# Mutations in a minibinder against a GIY-YIG nuclease family protein

A tyrosine on a β-strand sat at the centre of the site, offering a binder both an aromatic ring and backbone hydrogen bonds. The target was a GIY-YIG nuclease family protein from Verrucomicrobiota, possibly a single domain of it, and the binder was a 68-residue minibinder. All structures and effects came from computation, with no experimental measurement.

Target sequence: MFYVYLLHSAKDNGFYIGFSTDLKRRLSEHRRGASFATKSRGPWKLVYYEAYTEGEDAEGREKFLKSGAGRRFLRGHLRHYLRVKGCASRGSDHKQPTIH

Starting binder: QEYPYDKKFLKSMPKEVKKLFLDFLKNGETIVYPYKSKGPYIFIFREKPSKKEKKEAEEAIKELEKLL

This is the structural model for those sequences.
Amino acid sequence: MFYVYLLHSAKDNGFYIGFSTDLKRRLSEHRRGASFATKSRGPWKLVYYEAYTEGEDAEGREKFLKSGAGRRFLRGHLRHYLRVKGCASRGSDHKQPTIH
Amino acid sequence: QEYPYDKKFLKSMPKEVKKLFLDFLKNGETIVYPYKSKGPYIFIFREKPSKKEKKEAEEAIKELEKLL
Repeated sequence: MFYVYLLHSAKDNGFYIGFSTDLKRRLSEHRRGASFATKSRGPWKLVYYEAYTEGEDAEGREKFLKSGAGRRFLRGHLRHYLRVKGCASRGSDHKQPTIH
Repeated sequence: QEYPYDKKFLKSMPKEVKKLFLDFLKNGETIVYPYKSKGPYIFIFREKPSKKEKKEAEEAIKELEKLL
């Protein structure tokens, strides 16, 4: 199985999009700070994942989610989650969550 | 909101997908919802679940354990 996943950083209120064939091992690496891309932005929470039977479909999905259109999609689908996590001054903060 | 743990849908999941979903359901203060889609199996995490949501998740755990 091929997994595309989304992590939320409480530190910067941003997201990280990743791809893995072993999601639990990859999440353990993020939690331990063993991933260079995410080690400075912990702690992380898993908020969303997708499971694909075809690697090319998962790779295409990862590319889409990292795009501007993908960011709009995520903001729409995670609106409730973002509202809960951004409860401190969401209305006065003009910055949108960062997706890496 | 529609009941997220349809038995037919849970049964249709590949064994690896069921096992991972069960692991997340059992090991978290959060609940995990499967989302029915035309392509991938999609899973969304929810913090601070209601009593109803917790009960539904417990029923899903029992169903997944029967299927595995």

In the starting model, the binder's second strand paired with the target strand carrying that tyrosine, Y49. Binder Y41, F43 and F45 made backbone hydrogen bonds with target A51, Y49 and V47, respectively. The binder's second helix covered the neighbouring surface, around target M1, Y3, L23 and K24. Each mutant was made from the best design up to that point, called the parent, and compared with it. All mutations were in the binder.

## 1. E16Q+L20N+F43K

E16Q+L20N+F43K was predicted to make the binder bind the target far worse. In the parent, helix residue E16 lay against target M1 and hydrogen-bonded to Y3, while binder L20 rested on target Y3, L23, K24 and Y49. Strand residue F43 leaned on the same Y49. The mutant could not be placed reliably on the target. Polar side chains at two hydrophobic contacts were a plausible cause, although the three mutations could not be separated.

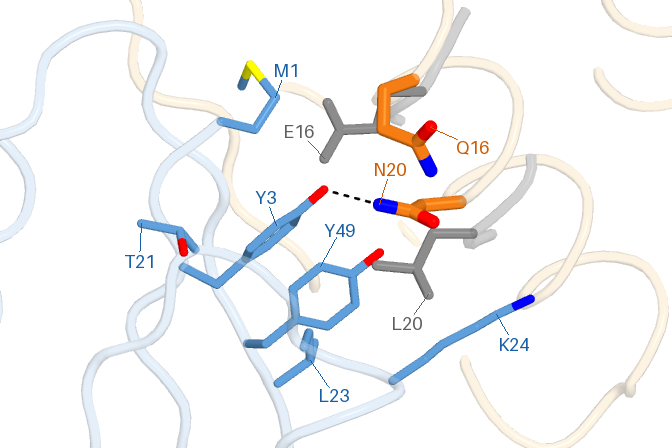
Binder L20N and E16Q near target M1, Y3, L23, K24 and Y49, with old side chains in gray, new ones in orange and target residues in blue. These views use one predicted model apiece and draw its polar contacts as dashes; the text goes by what most predictions agree on, which may be fewer bonds.

## 2. F21Y+D23M+F43Y

Here F21Y+D23M+F43Y lowered predicted binding sharply, leaving no dependable model of the complex. Binder F21, in the second helix, had only grazed target Y49, whereas binder D23 had formed a salt bridge with target K24. Methionine could not supply that charge, and both tyrosines added hydroxyl groups near Y49. Any of these changes could have contributed.

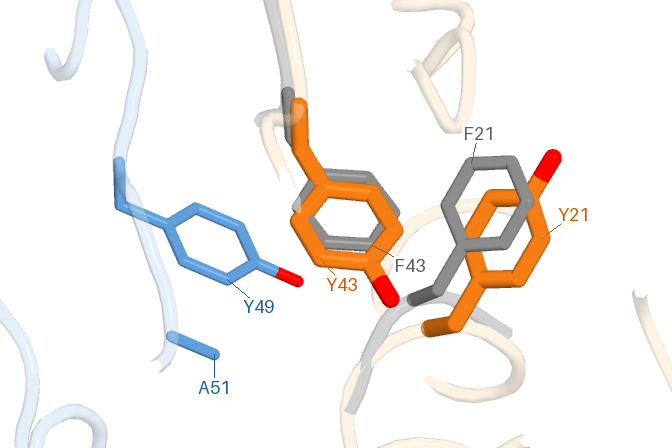
Binder F43Y and F21Y beside target Y49 and A51.

## 3. F43Y

Under F43Y alone, the computed affinity moved downward. Binder Y43 kept both the backbone hydrogen bond and the side-chain contact with target Y49, so the contacts did not explain the loss. The hydroxyl may have been poorly accommodated in a nonpolar setting. The drop was smaller than in mutant 2, suggesting that F21Y, D23M or both had added to the loss there.

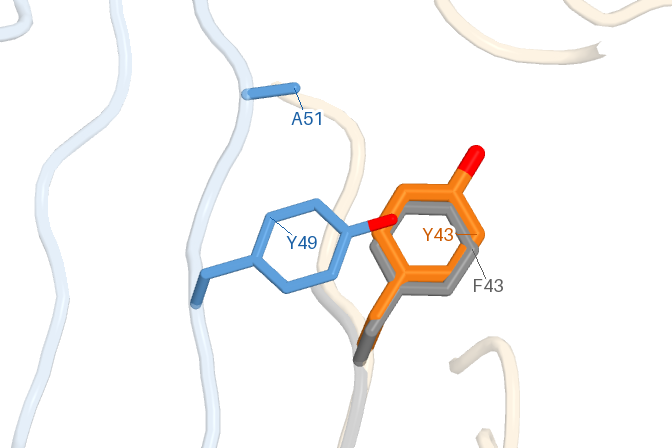
Binder F43Y beside target Y49 and A51.

## 4. F21V+F43L+E47G

The F21V+F43L+E47G form was predicted to grip the target far less tightly, and its position was uncertain. Smaller aliphatic side chains replaced the binder rings at 21 and 43, both near target Y49. Glycine removed the loop carboxylate that had formed a salt bridge with target K45. Looser packing and the missing charge were both possible causes.

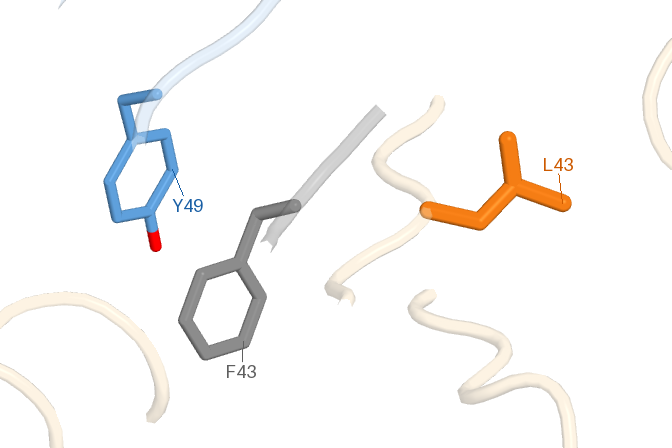
Binder F43L beside target Y49, with the mutant laid onto the parent's pose.

## 5. F43S

Against the parent, the F43S mutant lost on predicted affinity. Binder S43 only brushed target Y48 and Y49, and the backbone hydrogen bond to Y49 disappeared. Binder F45 also lost its contact with Y49. Serine retains the backbone groups needed for pairing, so the phenyl ring had probably helped hold the strand in place.

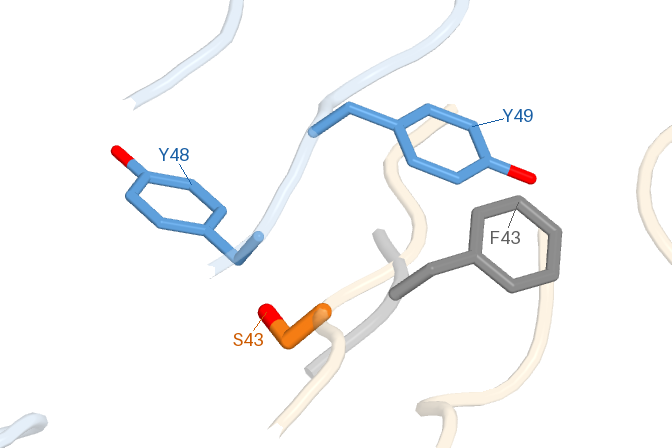
Binder F43S beside target Y48 and Y49.

## 6. F24Y

There was reason to expect that F24Y made binding weaker. Binder F24, in the second helix, had nestled among target L23, L27, L46 and Y49. The tyrosine mutant gave no trustworthy binding arrangement, so its contacts were unknown. A hydroxyl at the tip of a rigid ring may have fitted poorly among the leucines.

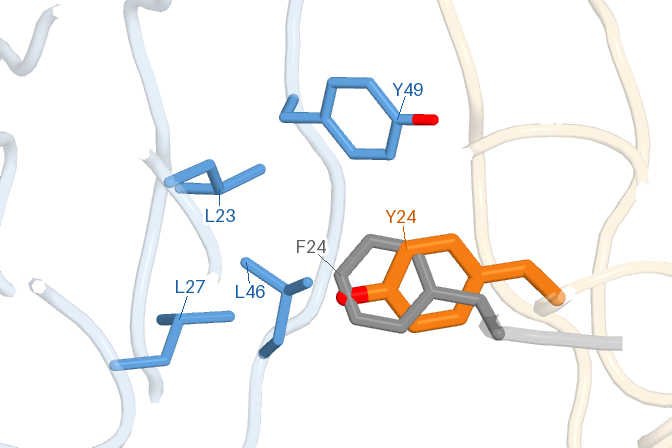
Binder F24Y near target L23, L27, L46 and Y49.

## 7. L20Y+F43I+R46L

L20Y+F43I+R46L made the binder bind far worse in the prediction, with no well-defined complex. Tyrosine added bulk where binder L20 had fitted between target Y3, L23, K24 and Y49, and isoleucine removed the ring at 43. Strand residue R46 had made only a marginal contact with target H80. The first two mutations were the likelier causes, but none was isolated.

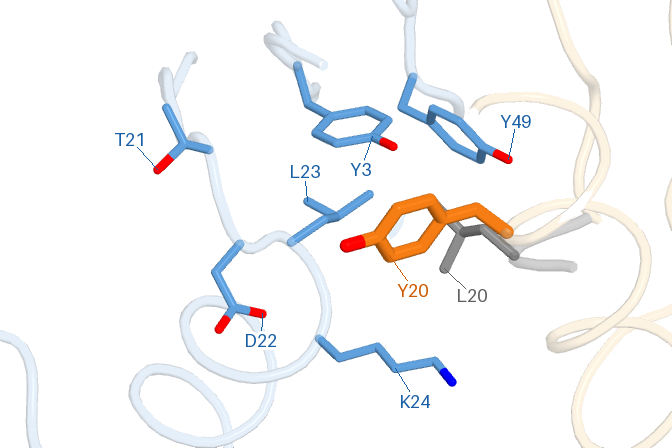
Binder L20Y near target Y3, L23, K24 and Y49.

## 8. Y41F

Here Y41F lowered modelled binding severely, and the mutant could not be positioned with confidence. Binder Y41, in the pairing strand, had made a backbone hydrogen bond with target A51. Phenylalanine could make the same bond, so the contacts left the result unexplained. The hydroxyl may have supported the binder's own structure.

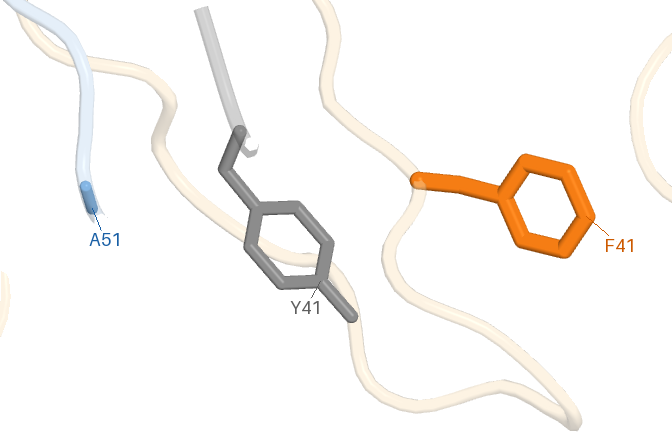
Binder Y41F beside target A51, with the mutant laid onto the parent's pose.

## 9. P40A

Under P40A, the predicted affinity moved upward. Binder position 40, in the loop leading into the pairing strand, lay against target Y52 as either proline or alanine. No new contact accounted for the gain. Removing proline's backbone constraint may have let the start of the strand settle more comfortably. This mutant became the parent.

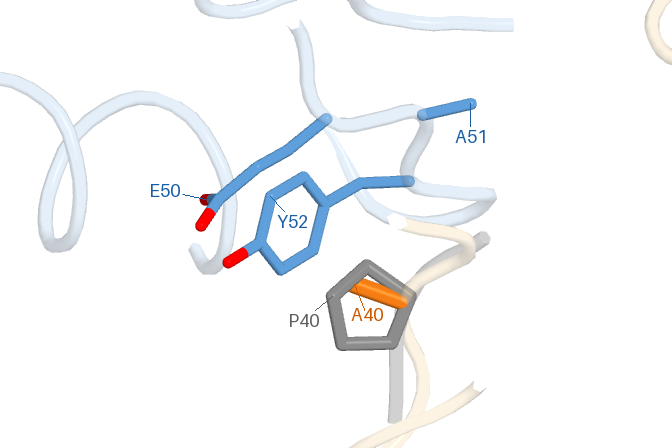
Binder P40A beside target E50, A51 and Y52.

## 10. F21L

The F21L form was computed to grip the target less tightly than the P40A parent. Both side chains at this binder helix position barely reached target Y49, so the direct contacts offered no explanation. The larger ring may have helped brace the helix against the rest of the binder.

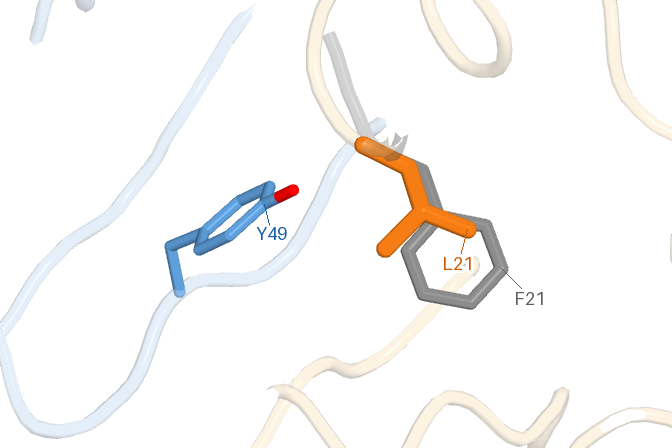
Binder F21L near target Y49.

## 11. K18L

Against the parent, the K18L mutant lost on computed affinity. Neither side chain at this position in the binder's second helix made a lasting contact with the target. The cause was unclear, although the mutation removed a charge and added hydrophobic surface without gaining a partner for it.

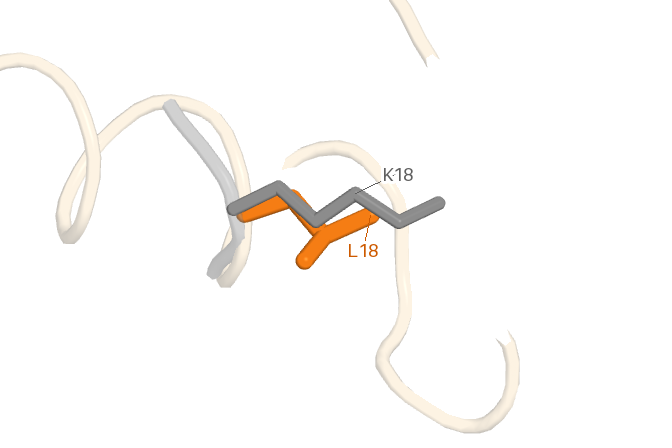
Binder K18L, with no target residue close enough to be drawn.

## 12. L20S

There was reason to expect that L20S made binding much weaker, and no reliable complex emerged. Binder L20 had bridged target Y3, L23, K24 and Y49, a largely nonpolar surface that a short, polar serine could hardly cover. This single mutation showed that a change at 20 could be enough for a large predicted loss, consistent with mutants 1 and 7.

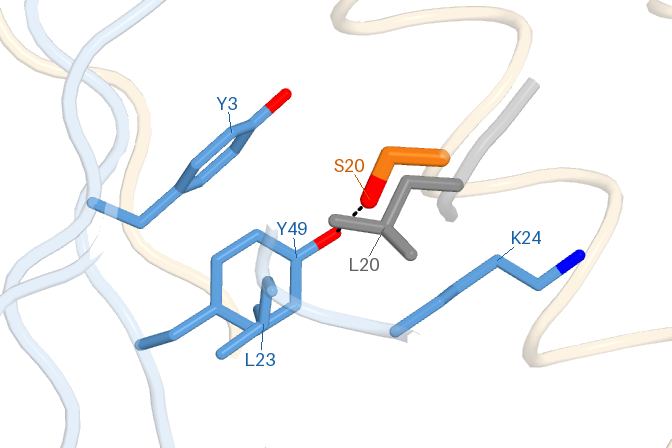
Binder L20S near target Y3, L23, K24 and Y49.

## 13. G39K

G39K was predicted to make the binder bind the target better. Binder G39, in the loop before the pairing strand, had only skimmed target A51 and Y52. Lysine lay against target Y52 and D57 and formed a salt bridge with D57. Its long aliphatic stem and positive tip suited an aromatic ring next to an acid, which probably explained the gain. The new parent carried G39K+P40A.

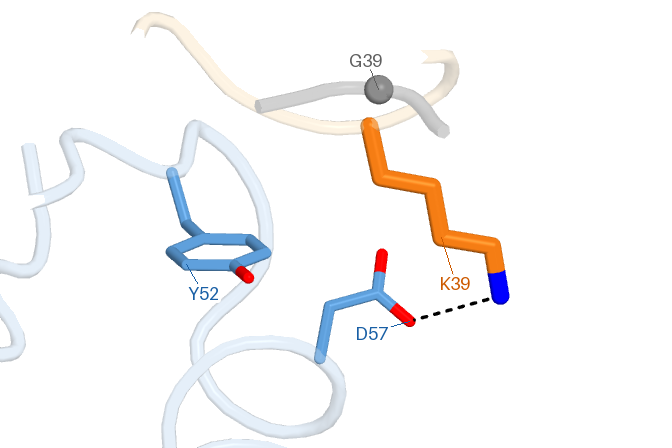
Binder G39K beside target Y52 and D57.

## 14. P4Y

Here P4Y lowered predicted binding. This loop position near the binder's N-terminus had no persistent target contact before or after the mutation. The effect was presumably indirect, perhaps through the loss of proline's restraint on the loop.

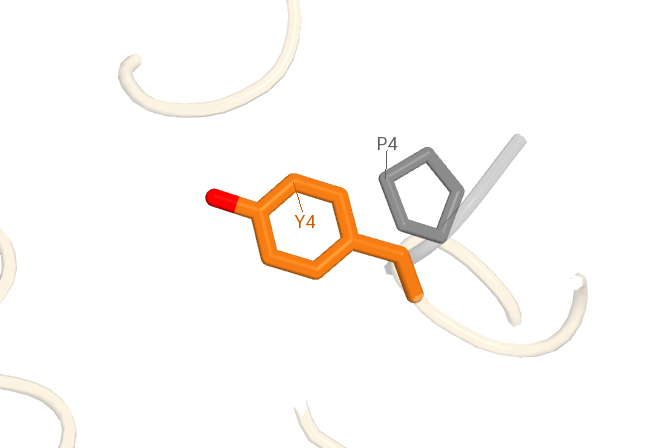
Binder P4Y, with no target residue close enough to be drawn.

## 15. F9L+F24Q+V32P

Under F9L+F24Q+V32P, the modelled affinity moved upward. Binder positions 9, in the first helix, and 32, in the first strand, stayed clear of the target. Binder Q24 gave up phenylalanine's contacts with target L23, L27 and L46, but remained against Y49 and gained a hydrogen bond to it. Elsewhere, binder P14 came to rest on target M1, and binder L20 lost contact with target K24.

A flexible amide may have found a polar partner that the rigid tyrosine of mutant 6 could not use. However, the gain could not be assigned to F24Q, because the other two mutations might have adjusted the fold. All three joined G39K+P40A in the new parent.

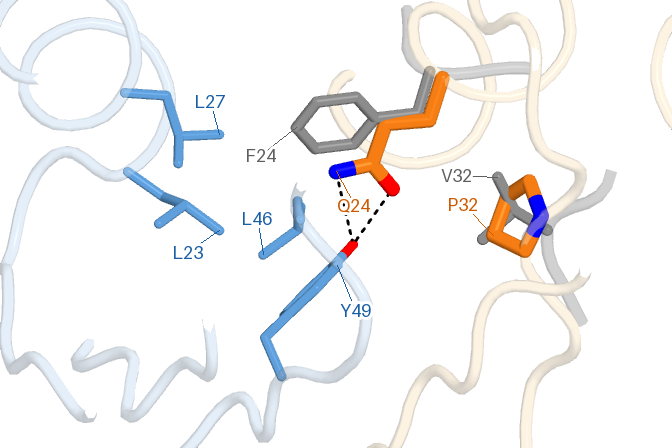
Binder F24Q and V32P, with target L23, L27, L46 and Y49.

## 16. P14Y

The P14Y form was predicted to grip the target far less tightly, and its placement was unresolved. Binder P14, in the loop just before the second helix, had touched target M1 in the parent. Tyrosine may have been too bulky there, or proline may have been needed to shape the entry into the helix.

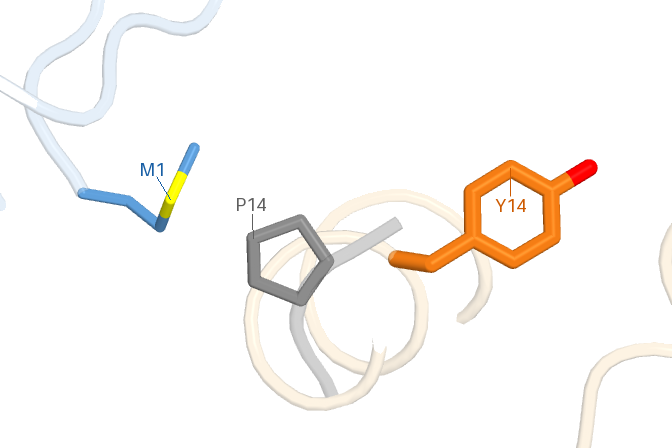
Binder P14Y near target M1.

## 17. V17L

Against the parent, the V17L mutant roughly tied on predicted affinity. The longer side chain in the binder's second helix kept its contact with target M1 and also reached A51. Binder E16 gained a hydrogen bond to the backbone of target M1. The position apparently had room for either aliphatic residue, but the added contacts brought no clear benefit, and V17 was retained.

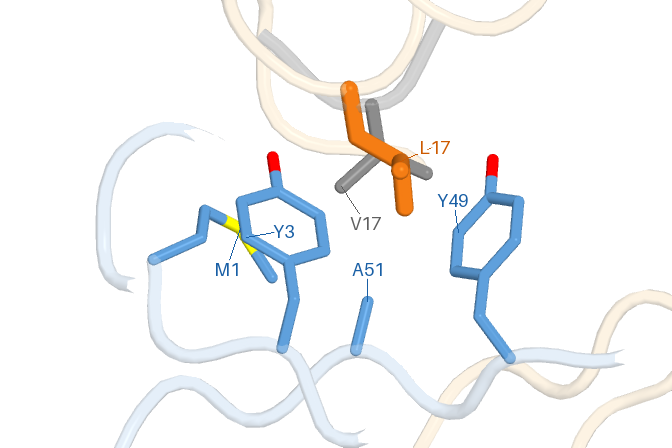
Binder V17L near target M1, Y3, Y49 and A51.

## 18. I42V

There was reason to expect that I42V made binding neither stronger nor weaker. Both residues at this binder strand position lay against target Y48 and E50, and binder Y35 gained a hydrogen bond to target H77 in the mutant. Valine, also β-branched and well suited to strands, appeared to be an adequate substitute. The parent kept I42.

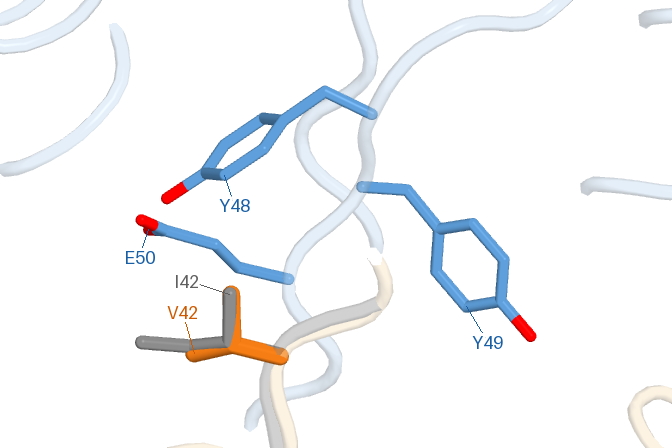
Binder I42V beside target Y48, Y49 and E50.

## 19. L20F+Y41K+F45V

L20F+Y41K+F45V made the binder bind far worse in the prediction, leaving no credible arrangement on the target. Binder L20 had contacted target Y3, L23 and Y49, and binder Y41 had paired with target A51. Binder F45 had covered target L46, V47 and Y49 while pairing with V47. Valine offered less surface than that ring, but positions 20 and 41 had each proved sensitive alone, so the share of F45V was unknown.

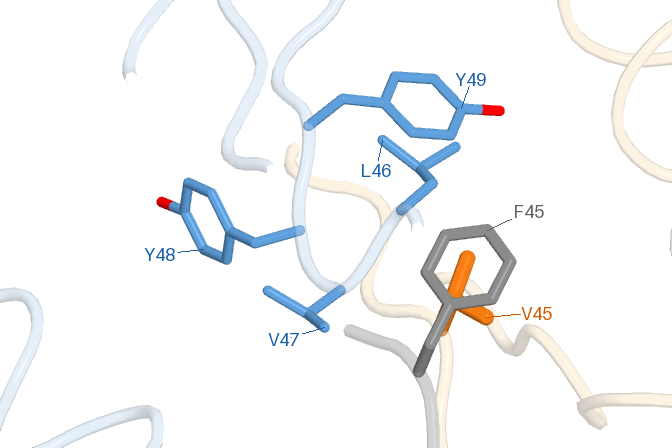
Binder F45V beside target L46, V47, Y48 and Y49, with the mutant laid onto the parent's pose.

## Final design

The best design was mutant 15, carrying F9L+F24Q+V32P+G39K+P40A. It was predicted to bind far better than the starting binder, and its interface was modelled with confidence.

Final binder: QEYPYDKKLLKSMPKEVKKLFLDQLKNGETIPYPYKSKKAYIFIFREKPSKKEKKEAEEAIKELEKLL

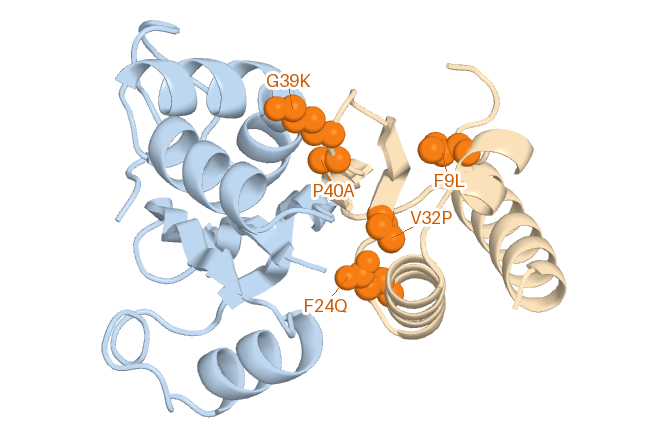
The final complex, with the target in pale blue, the binder in pale orange and side chains that differ from the start as orange spheres.

## What the predictions favored

The predictions favored a binder strand paired with target V47, Y49 and A51, carrying tyrosine at 41 and phenylalanine at 43. Binder F45 added hydrophobic cover, although it was never varied alone, and I44 lay against target Y48. Either isoleucine or valine served at 42. Ahead of the strand, alanine was preferred to proline at 40, and lysine at 39 complemented target Y52 and D57.

On the helix side, the models favored leucine at binder position 20 against target Y3, L23 and Y49, phenylalanine at 21, and proline at 14 beside target M1. Valine and leucine were both accepted at 17. Glutamine at 24 hydrogen-bonded to target Y49, but was tested only together with F9L+V32P. Acidic binder residues lined the edges of the final interface: E16 met target Y3, D23 met K24, and E47 formed salt bridges with K45 and K85 while touching Y81. Their individual contributions were not isolated.

The predictions argued against a small polar residue at binder position 20 or 43, tyrosine at 14, 24 or 43, and removal of the hydroxyl at 41. K18L and P4Y also lowered predicted binding, so positions away from the target could not be assumed free to vary.